The target is a bacterial protein containing a polymerase beta nucleotidyltransferase domain. Its binding site combines a helical face near the N-terminus with a strand near the C-terminus, and the binder is a nanobody.

Target sequence: MGGIVDLDKQLLEKIVNLILSHKKPEKVVLFGSRAEGSSKKTSDIDIAVFAKDWTSRDFNIVKNCLEEEIATPLKFDVVNFYGLTKESLKTNILKKGRVIYEA

Starting nanobody: QWQLVESGGGLVQAGGSLRLSCTASGFSLSEYLPGWYRQTAGNEREWVAFIGSDGSTNYADSVKGRFTISRDNAKNTVYLQMNSLKPEDTAVYYCAAFNVGRGSSSWGQGTPVTVSS

Folding the sequences together gives this model.
Amino acid sequence: MGGIVDLDKQLLEKIVNLILSHKKPEKVVLFGSRAEGSSKKTSDIDIAVFAKDWTSRDFNIVKNCLEEEIATPLKFDVVNFYGLTKESLKTNILKKGRVIYEA
Amino acid sequence: QWQLVESGGGLVQAGGSLRLSCTASGFSLSEYLPGWYRQTAGNEREWVAFIGSDGSTNYADSVKGRFTISRDNAKNTVYLQMNSLKPEDTAVYYCAAFNVGRGSSSWGQGTPVTVSS
Repeated sequence: MGGIVDLDKQLLEKIVNLILSHKKPEKVVLFGSRAEGSSKKTSDIDIAVFAKDWTSRDFNIVKNCLEEEIATPLKFDVVNFYGLTKESLKTNILKKGRVIYEA
Repeated sequence: QWQLVESGGGLVQAGGSLRLSCTASGFSLSEYLPGWYRQTAGNEREWVAFIGSDGSTNYADSVKGRFTISRDNAKNTVYLQMNSLKPEDTAVYYCAAFNVGRGSSSWGQGTPVTVSS
């Protein structure tokens, strides 16, 4: 089936590099259409960070760094897994997410 | 067994140089994002440098211009050349490698570096 676009290895490396150069999380999970194989070239990059010791400032810094440092027109959605309240989203991340970093 | 082994640490005078090596066994470093961290007593590990599969490098501000990360995939080894060393560079240096496709990570045991004034 055409239309499935995956992120290349170099982009994933840059994402993990920028997150880890800020602060080490427990785990980083790619979710949404990019994890489910339904993404298009224009799809956002949805990232869940599993980090109990990160503050809202940590997440804001990482989101800003990703958008400033990575040469892509795509937008990043960076969420705190432990701060999520929607059970369907938590379940989707856990069941369908692609782990790109785990300590 | 999968492991990373660091070497090249030691005692050096301020202004001196050391080259750290990190050799992977049990897996191919070419499929990983390797990097270096360091840790001083009582503190969390601090990121130092990464080298990407495309050869791009990134450094912590505190080491830019003094440290160089490089890799030799044929030897399954990553290096950290440390020049113009300062007492503040005293730490245990850890090699790490991350496979972003599988989400796995590997860490070395660390190699101590002491920079005397």

Residues are numbered sequentially along each chain, without an antibody numbering scheme. All structures and binding outcomes here are computed rather than measured. Each design is made from and compared with the current lead, initially the starting nanobody.

## Design 1

Problem: Would D54S, F98I, N99D and S105A tighten or loosen the grip on the target?

Solution: Loosen it, the prediction says. In the current lead, binder Asp54 meets target Gln10, Phe98 rests on target Leu20 and Tyr101, and Ser105 hydrogen-bonds to the target's Glu102 backbone. The variant has no reliable pose, and no single change can be blamed.

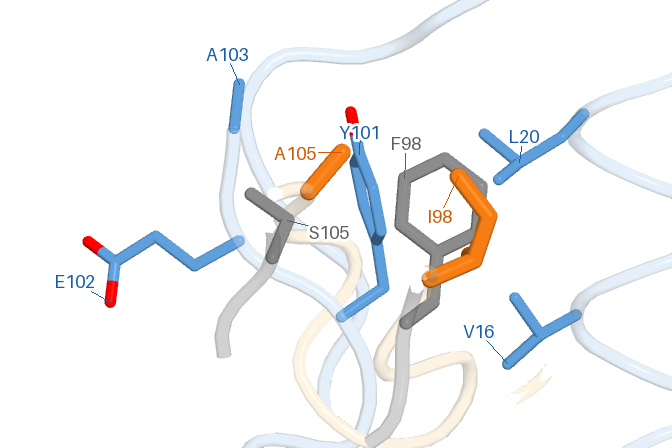
S105A and F98I overlaid on the earlier pose near target Leu20, Tyr101 and Glu102, with old side chains gray, new ones orange and target residues blue. Dashes in these pictures mark polar contacts in a single prediction; the description keeps to bonds found in a majority of the models.

## Design 2

Problem: Is it correct that the F50L, F98Y variant outperforms the current lead?

Solution: Incorrect; it is predicted to underperform. Both binder phenylalanines touch target Leu20. Removing one ring and adding a polar hydroxyl to the other may disturb this hydrophobic patch, though the new contacts are uncertain.

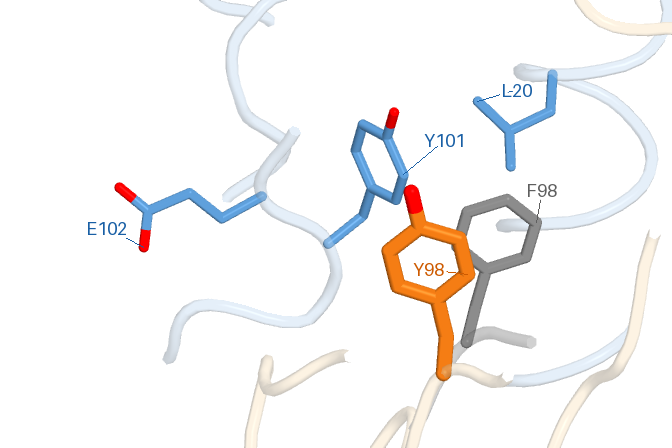
F98Y beside target Leu20, Tyr101 and Glu102.

## Design 3

Problem: Do E31L and N58F weaken or strengthen the association?

Solution: They weaken it in the model. Binder Glu31 only grazes target Lys9, as binder Asn58 does target Asn17. Greasy replacements may suit these polar neighbors poorly, but no dependable pose confirms this.

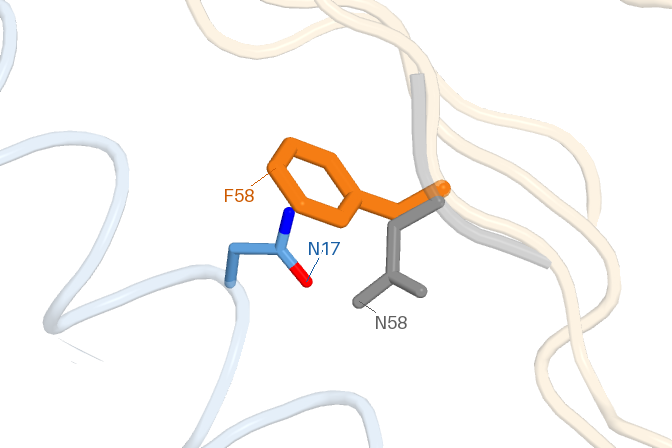
N58F laid onto the earlier pose beside target Asn17.

## Design 4

Problem: Do E31D, F98L, S104R and S105A improve complementarity at the interface?

Solution: No, predicted binding worsens. The binder gives up the ring that lies against target Leu20 and Tyr101, along with both serines near target Glu102. Its new placement is unclear, and the effects cannot be separated.

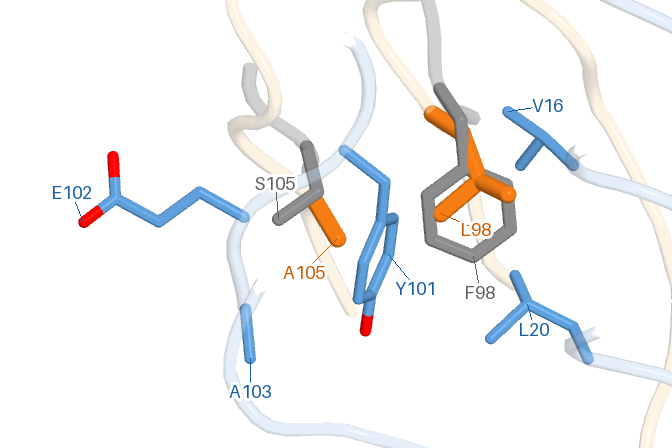
F98L and S105A with target Val16, Leu20, Tyr101 and Glu102.

## Design 5

Problem: Do E31D and F50Y make this nanobody a weaker binder?

Solution: Yes, weaker by prediction. Binder Phe50 presses against target Asn17 and Leu20, where an added hydroxyl could be hard to accommodate. With the pose unresolved, this design alone cannot distinguish that effect from shortening the acid near target Lys9.

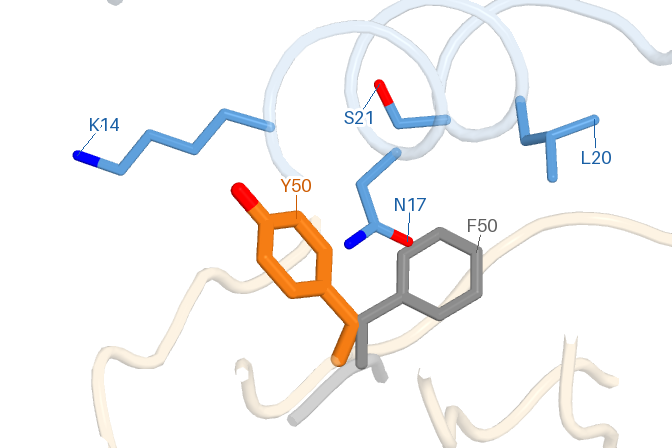
F50Y among target Lys14, Asn17, Leu20 and Ser21.

## Design 6

Problem: Claim: the N99D variant binds better than the current lead. Agree or disagree?

Solution: Disagree; it is expected to bind worse. Binder Asn99 merely brushes target Ile100, and the variant cannot be placed reliably. Aspartate adds negative charge with little change in shape, but the contacts do not explain the loss.

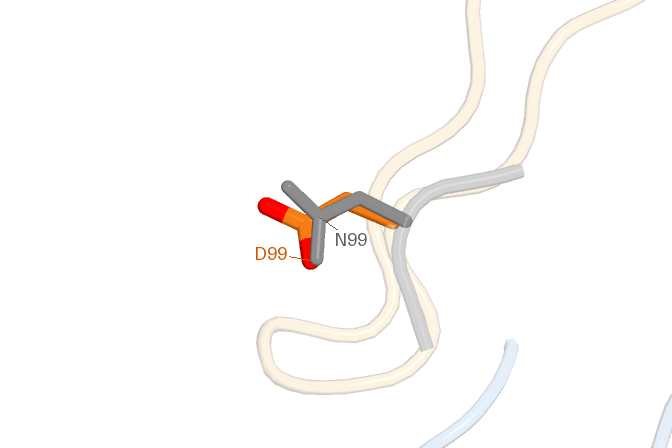
N99D, with no target residue close enough to be drawn.

## Design 7

Problem: Would L33N, N58T, V100E and S105K tighten or loosen the grip?

Solution: Loosen it, as modelled. Binder Val100 nestles against target Leu12, Glu13 and Val16, so glutamate would bring charge to a partly hydrophobic spot beside another acid. That is a plausible cause, though other changes accompany it and no trustworthy pose emerges.

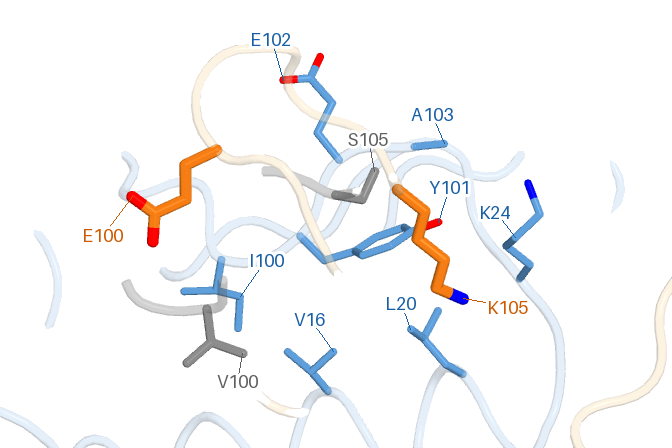
V100E and S105K overlaid on the earlier pose, with target Val16, Leu20, Tyr101 and Glu102.

## Design 8

Problem: Is it correct that the S53G variant outperforms the current lead?

Solution: Incorrect; its computed binding is worse. Binder Ser53 hydrogen-bonds to target Glu13 through both backbone and side chain. Glycine removes the hydroxyl and makes the loop more flexible, which may be why the variant finds no settled pose.

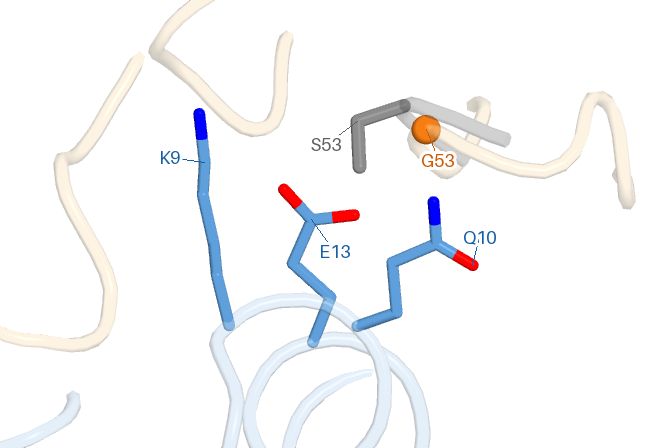
S53G near target Lys9, Gln10 and Glu13.

## Design 9

Problem: Do Y32R, F50L, D54Y and V100L weaken or strengthen the association?

Solution: They are predicted to weaken it. Binder Phe50, Asp54 and Val100 all lie against the target helix, while Tyr32 skims target Glu13. Reshaping so much of this surface may spoil the fit, but the resulting contacts are unknown.

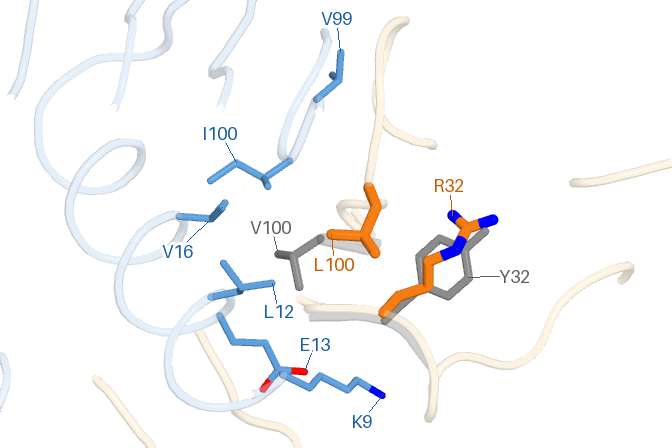
V100L and Y32R laid onto the earlier pose near target Leu12, Glu13 and Val16.

## Design 10

Problem: Do E31W and G52Y improve complementarity?

Solution: No, modelled binding worsens. Binder Glu31 and Gly52 lie just within reach of target Lys9 and Glu13, respectively. Large rings might crowd this region, including the binder's neighboring Ser53, although the pose is too uncertain to tell.

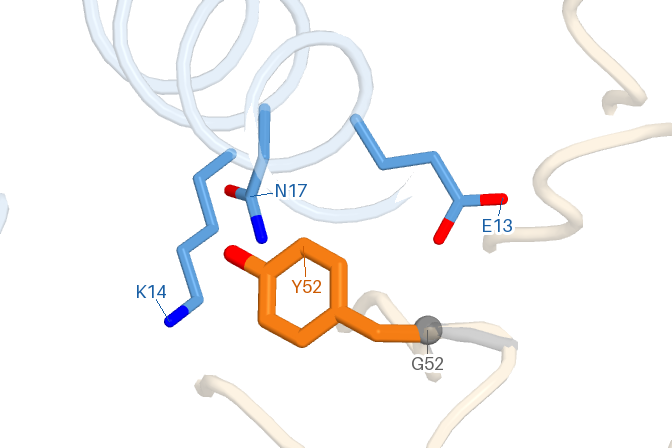
G52Y overlaid on the earlier pose beside target Glu13, Lys14 and Asn17.

## Design 11

Problem: Does E31D alone make this nanobody a weaker binder?

Solution: No, a stronger one by prediction, and it becomes the current lead. Binder Asp31 keeps the negative charge and, like glutamate, hardly touches target Lys9, so the contacts leave the gain unexplained. The result does point to F50Y as the liability in design 5.

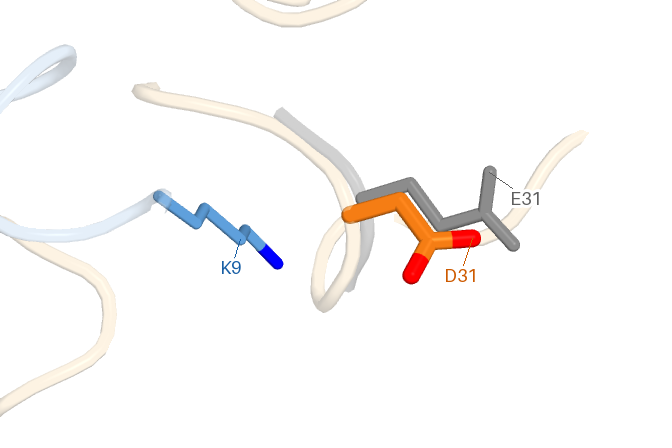
E31D beside target Lys9.

## Design 12

Problem: Claim: the L33M, F98I variant binds better than the current lead. Agree or disagree?

Solution: Agree, it is predicted to bind better, and both changes are kept. Binder Met33 retains leucine's contacts with target Glu13, Val16 and Asn17. Binder Ile98 still meets target Tyr101 but trades Leu20 for Val16.

Elsewhere, binder Trp107 gains contact with target Lys24, the backbone hydrogen bond to target Lys9 passes from binder Ser30 to Asp31, and binder Asp54 comes near the like-charged target Glu13. Flexible methionine and smaller isoleucine may together let the nanobody settle differently.

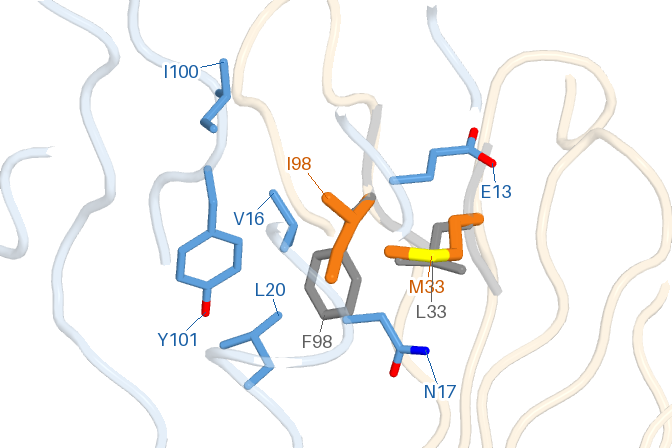
L33M and F98I with target Glu13, Val16, Asn17, Leu20 and Tyr101.

## Design 13

Problem: Would N58L, G103Y, S104E and S105V tighten or loosen the grip?

Solution: Loosen it greatly, according to the model. Binder Gly103 and Ser105 both hydrogen-bond to the backbone of target Glu102. Bulkier residues could disrupt this pairing, and the new glutamate could repel Glu102, but there is no credible pose to check.

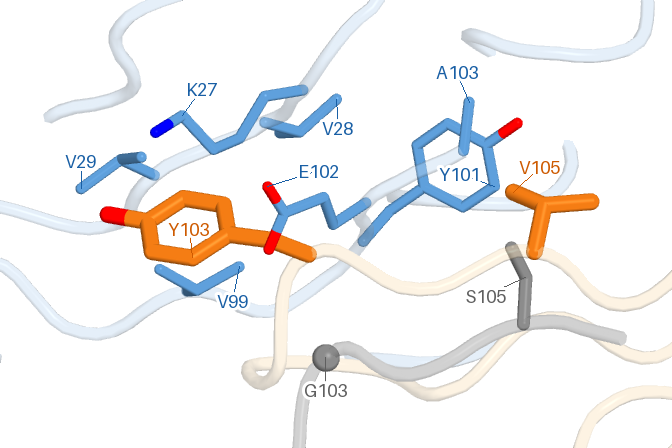
G103Y and S105V laid onto the earlier pose near target Val99, Tyr101 and Glu102.

## Design 14

Problem: Is it correct that the G103V variant outperforms the current lead?

Solution: Incorrect; predicted binding is far worse. Binder Gly103 pairs backbone to backbone with target Glu102, and valine alone leaves the complex without a dependable arrangement. This close approach probably needs glycine's small size or backbone freedom.

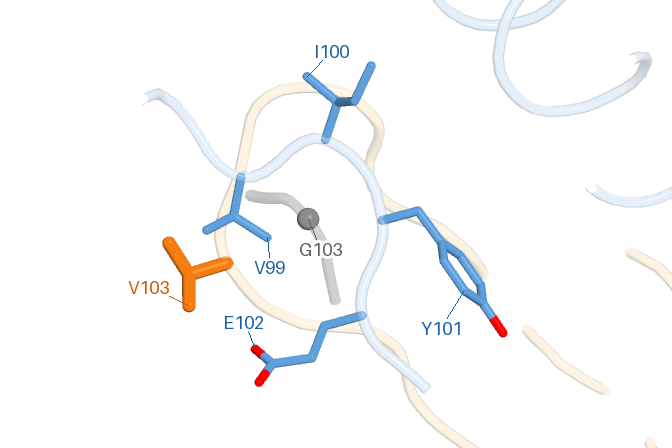
G103V alongside target Val99, Ile100, Tyr101 and Glu102.

## Design 15

Problem: Do D54S and G101L weaken or strengthen the association?

Solution: They strengthen it in the prediction, and both are carried forward. Binder Ser54 keeps the contact with target Gln10 while removing a negative charge near target Glu13. Binder Gly101 scarcely reaches target Arg98 and Val99, whereas leucine lies against target Val5 and Lys9. Less repulsion, added packing or both could account for the gain.

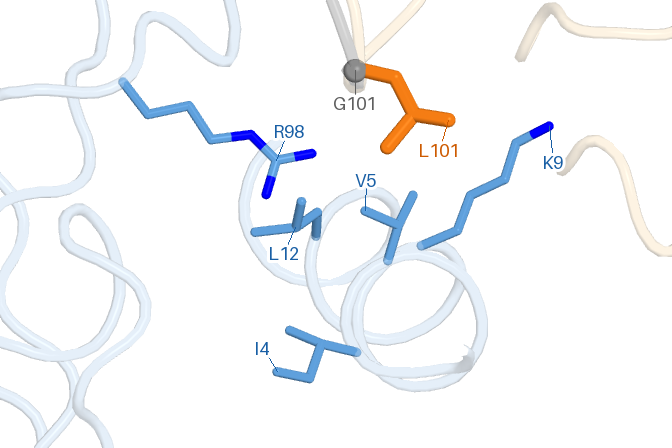
G101L with target Val5, Lys9, Leu12 and Arg98.

## Design 16

Problem: Does Y32I improve complementarity?

Solution: No, computed binding is about unchanged, and the current lead stays. Tyrosine and isoleucine both make only glancing contact with target Glu13, suggesting that the ring contributes little here.

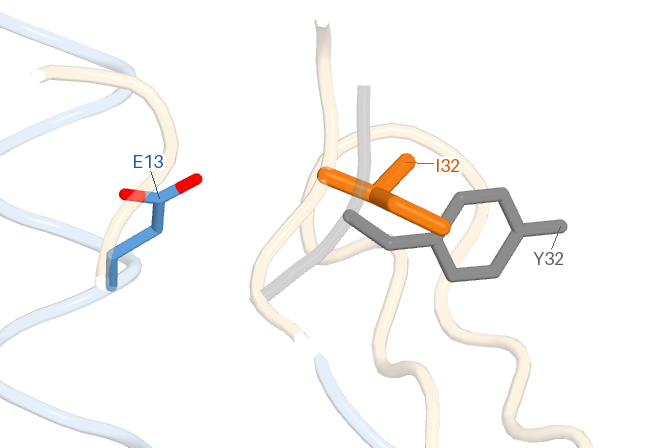
Y32I beside target Glu13.

## Design 17

Problem: Does N58D make this nanobody a weaker binder?

Solution: No, predicted binding is much the same, and the change is not kept. Binder residue 58 hydrogen-bonds to target Asn17 either way, plausibly because both side chains offer an oxygen to its amide.

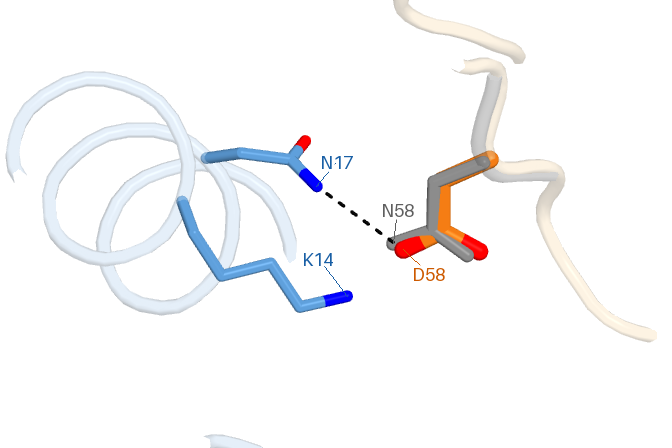
N58D near target Lys14 and Asn17.

## Design 18

Problem: Claim: the M33L, I98F variant binds better than the current lead. Agree or disagree?

Solution: Disagree; it binds worse in the model, so Met33 and Ile98 stay. Binder residue 33 keeps its partners, but residue 98 shifts from target Val16 back to Leu20, and binder Trp107 loses target Lys24. This reversal supports the pair from design 12 without showing which member matters more.

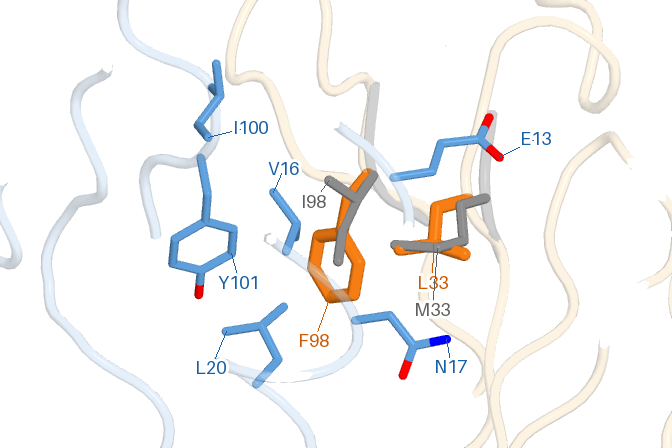
M33L and I98F with target Glu13, Val16, Asn17, Leu20 and Tyr101.

## Design 19

Problem: Would Y32I, P34F, N99D and S105A tighten or loosen the grip?

Solution: Tighten it, by prediction, and this becomes the current lead. Like serine, binder Ala105 rests on target Tyr101 and bonds to the Glu102 backbone, but now through its own backbone. Binder residues 32 and 99 remain marginal, and residue 34 has no consistent target contact before or after.

Binder Phe50 gains target Ser21 and binder Ser53 bonds to target Gln10, while binder Ile98 loses target Val16. Replacing proline may reshape CDR1, but no change can take sole credit. Alone, Y32I is about neutral and N99D harms the starting nanobody, so context appears to matter.

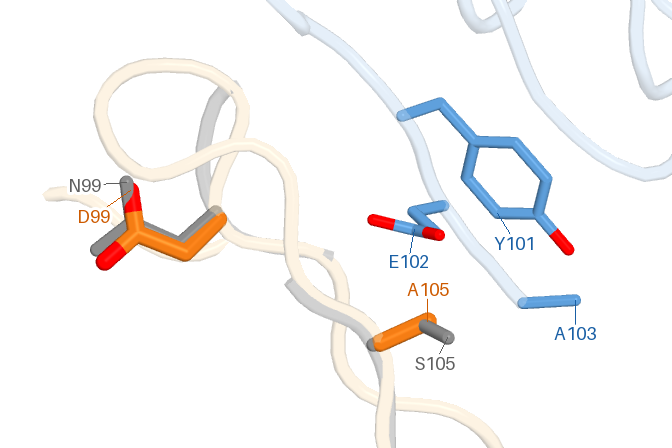
S105A and N99D with target Tyr101, Glu102 and Ala103.

## What the predictions favor

Design 19 is the best overall, with far better predicted binding than the start. It carries E31D, Y32I, L33M, P34F, D54S, F98I, N99D, G101L and S105A.

Final nanobody: QWQLVESGGGLVQAGGSLRLSCTASGFSLSDIMFGWYRQTAGNEREWVAFIGSSGSTNYADSVKGRFTISRDNAKNTVYLQMNSLKPEDTAVYYCAAIDVLRGSASWGQGTPVTVSS

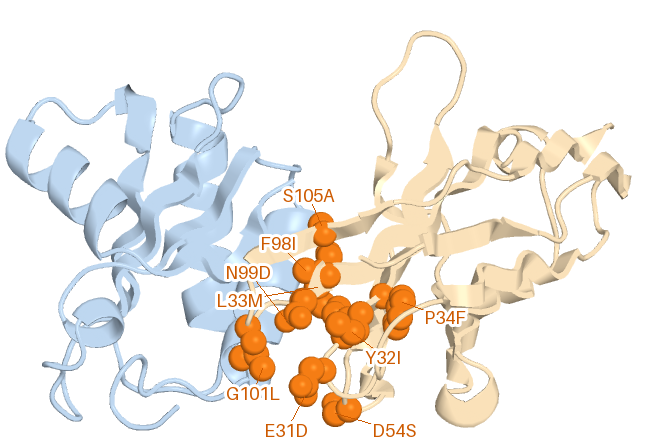
The whole final complex, with the target pale blue, the binder pale orange and side chains that differ from the start as orange spheres.

Along the target helix, the predictions favor hydrophobic binder side chains: Met33 against Glu13, Val16 and Asn17, Phe50 against Asn17, Leu20 and Ser21, Val100 against Leu12, Glu13 and Val16, and Leu101 against Lys9. Small polar binder residues complete this face. Asp31 forms a salt bridge with target Lys9 in the final model, Ser53 bonds to target Gln10 and Glu13, and Ser54 also bonds to Gln10. Either asparagine or aspartate at binder position 58 serves target Asn17.

Along the target strand, they favor backbone pairing from binder Gly103 and Ala105 to target Glu102. Target Tyr101 is met by binder Ala105 and Ile98, the latter favored in combination with Met33.

The clearest things to avoid are added bulk at binder position 103, glycine in place of Ser53 and tyrosine in place of Phe50. Acids at binder positions 54 and 100, near target Glu13, also look unfavorable, though that evidence comes only from combined changes.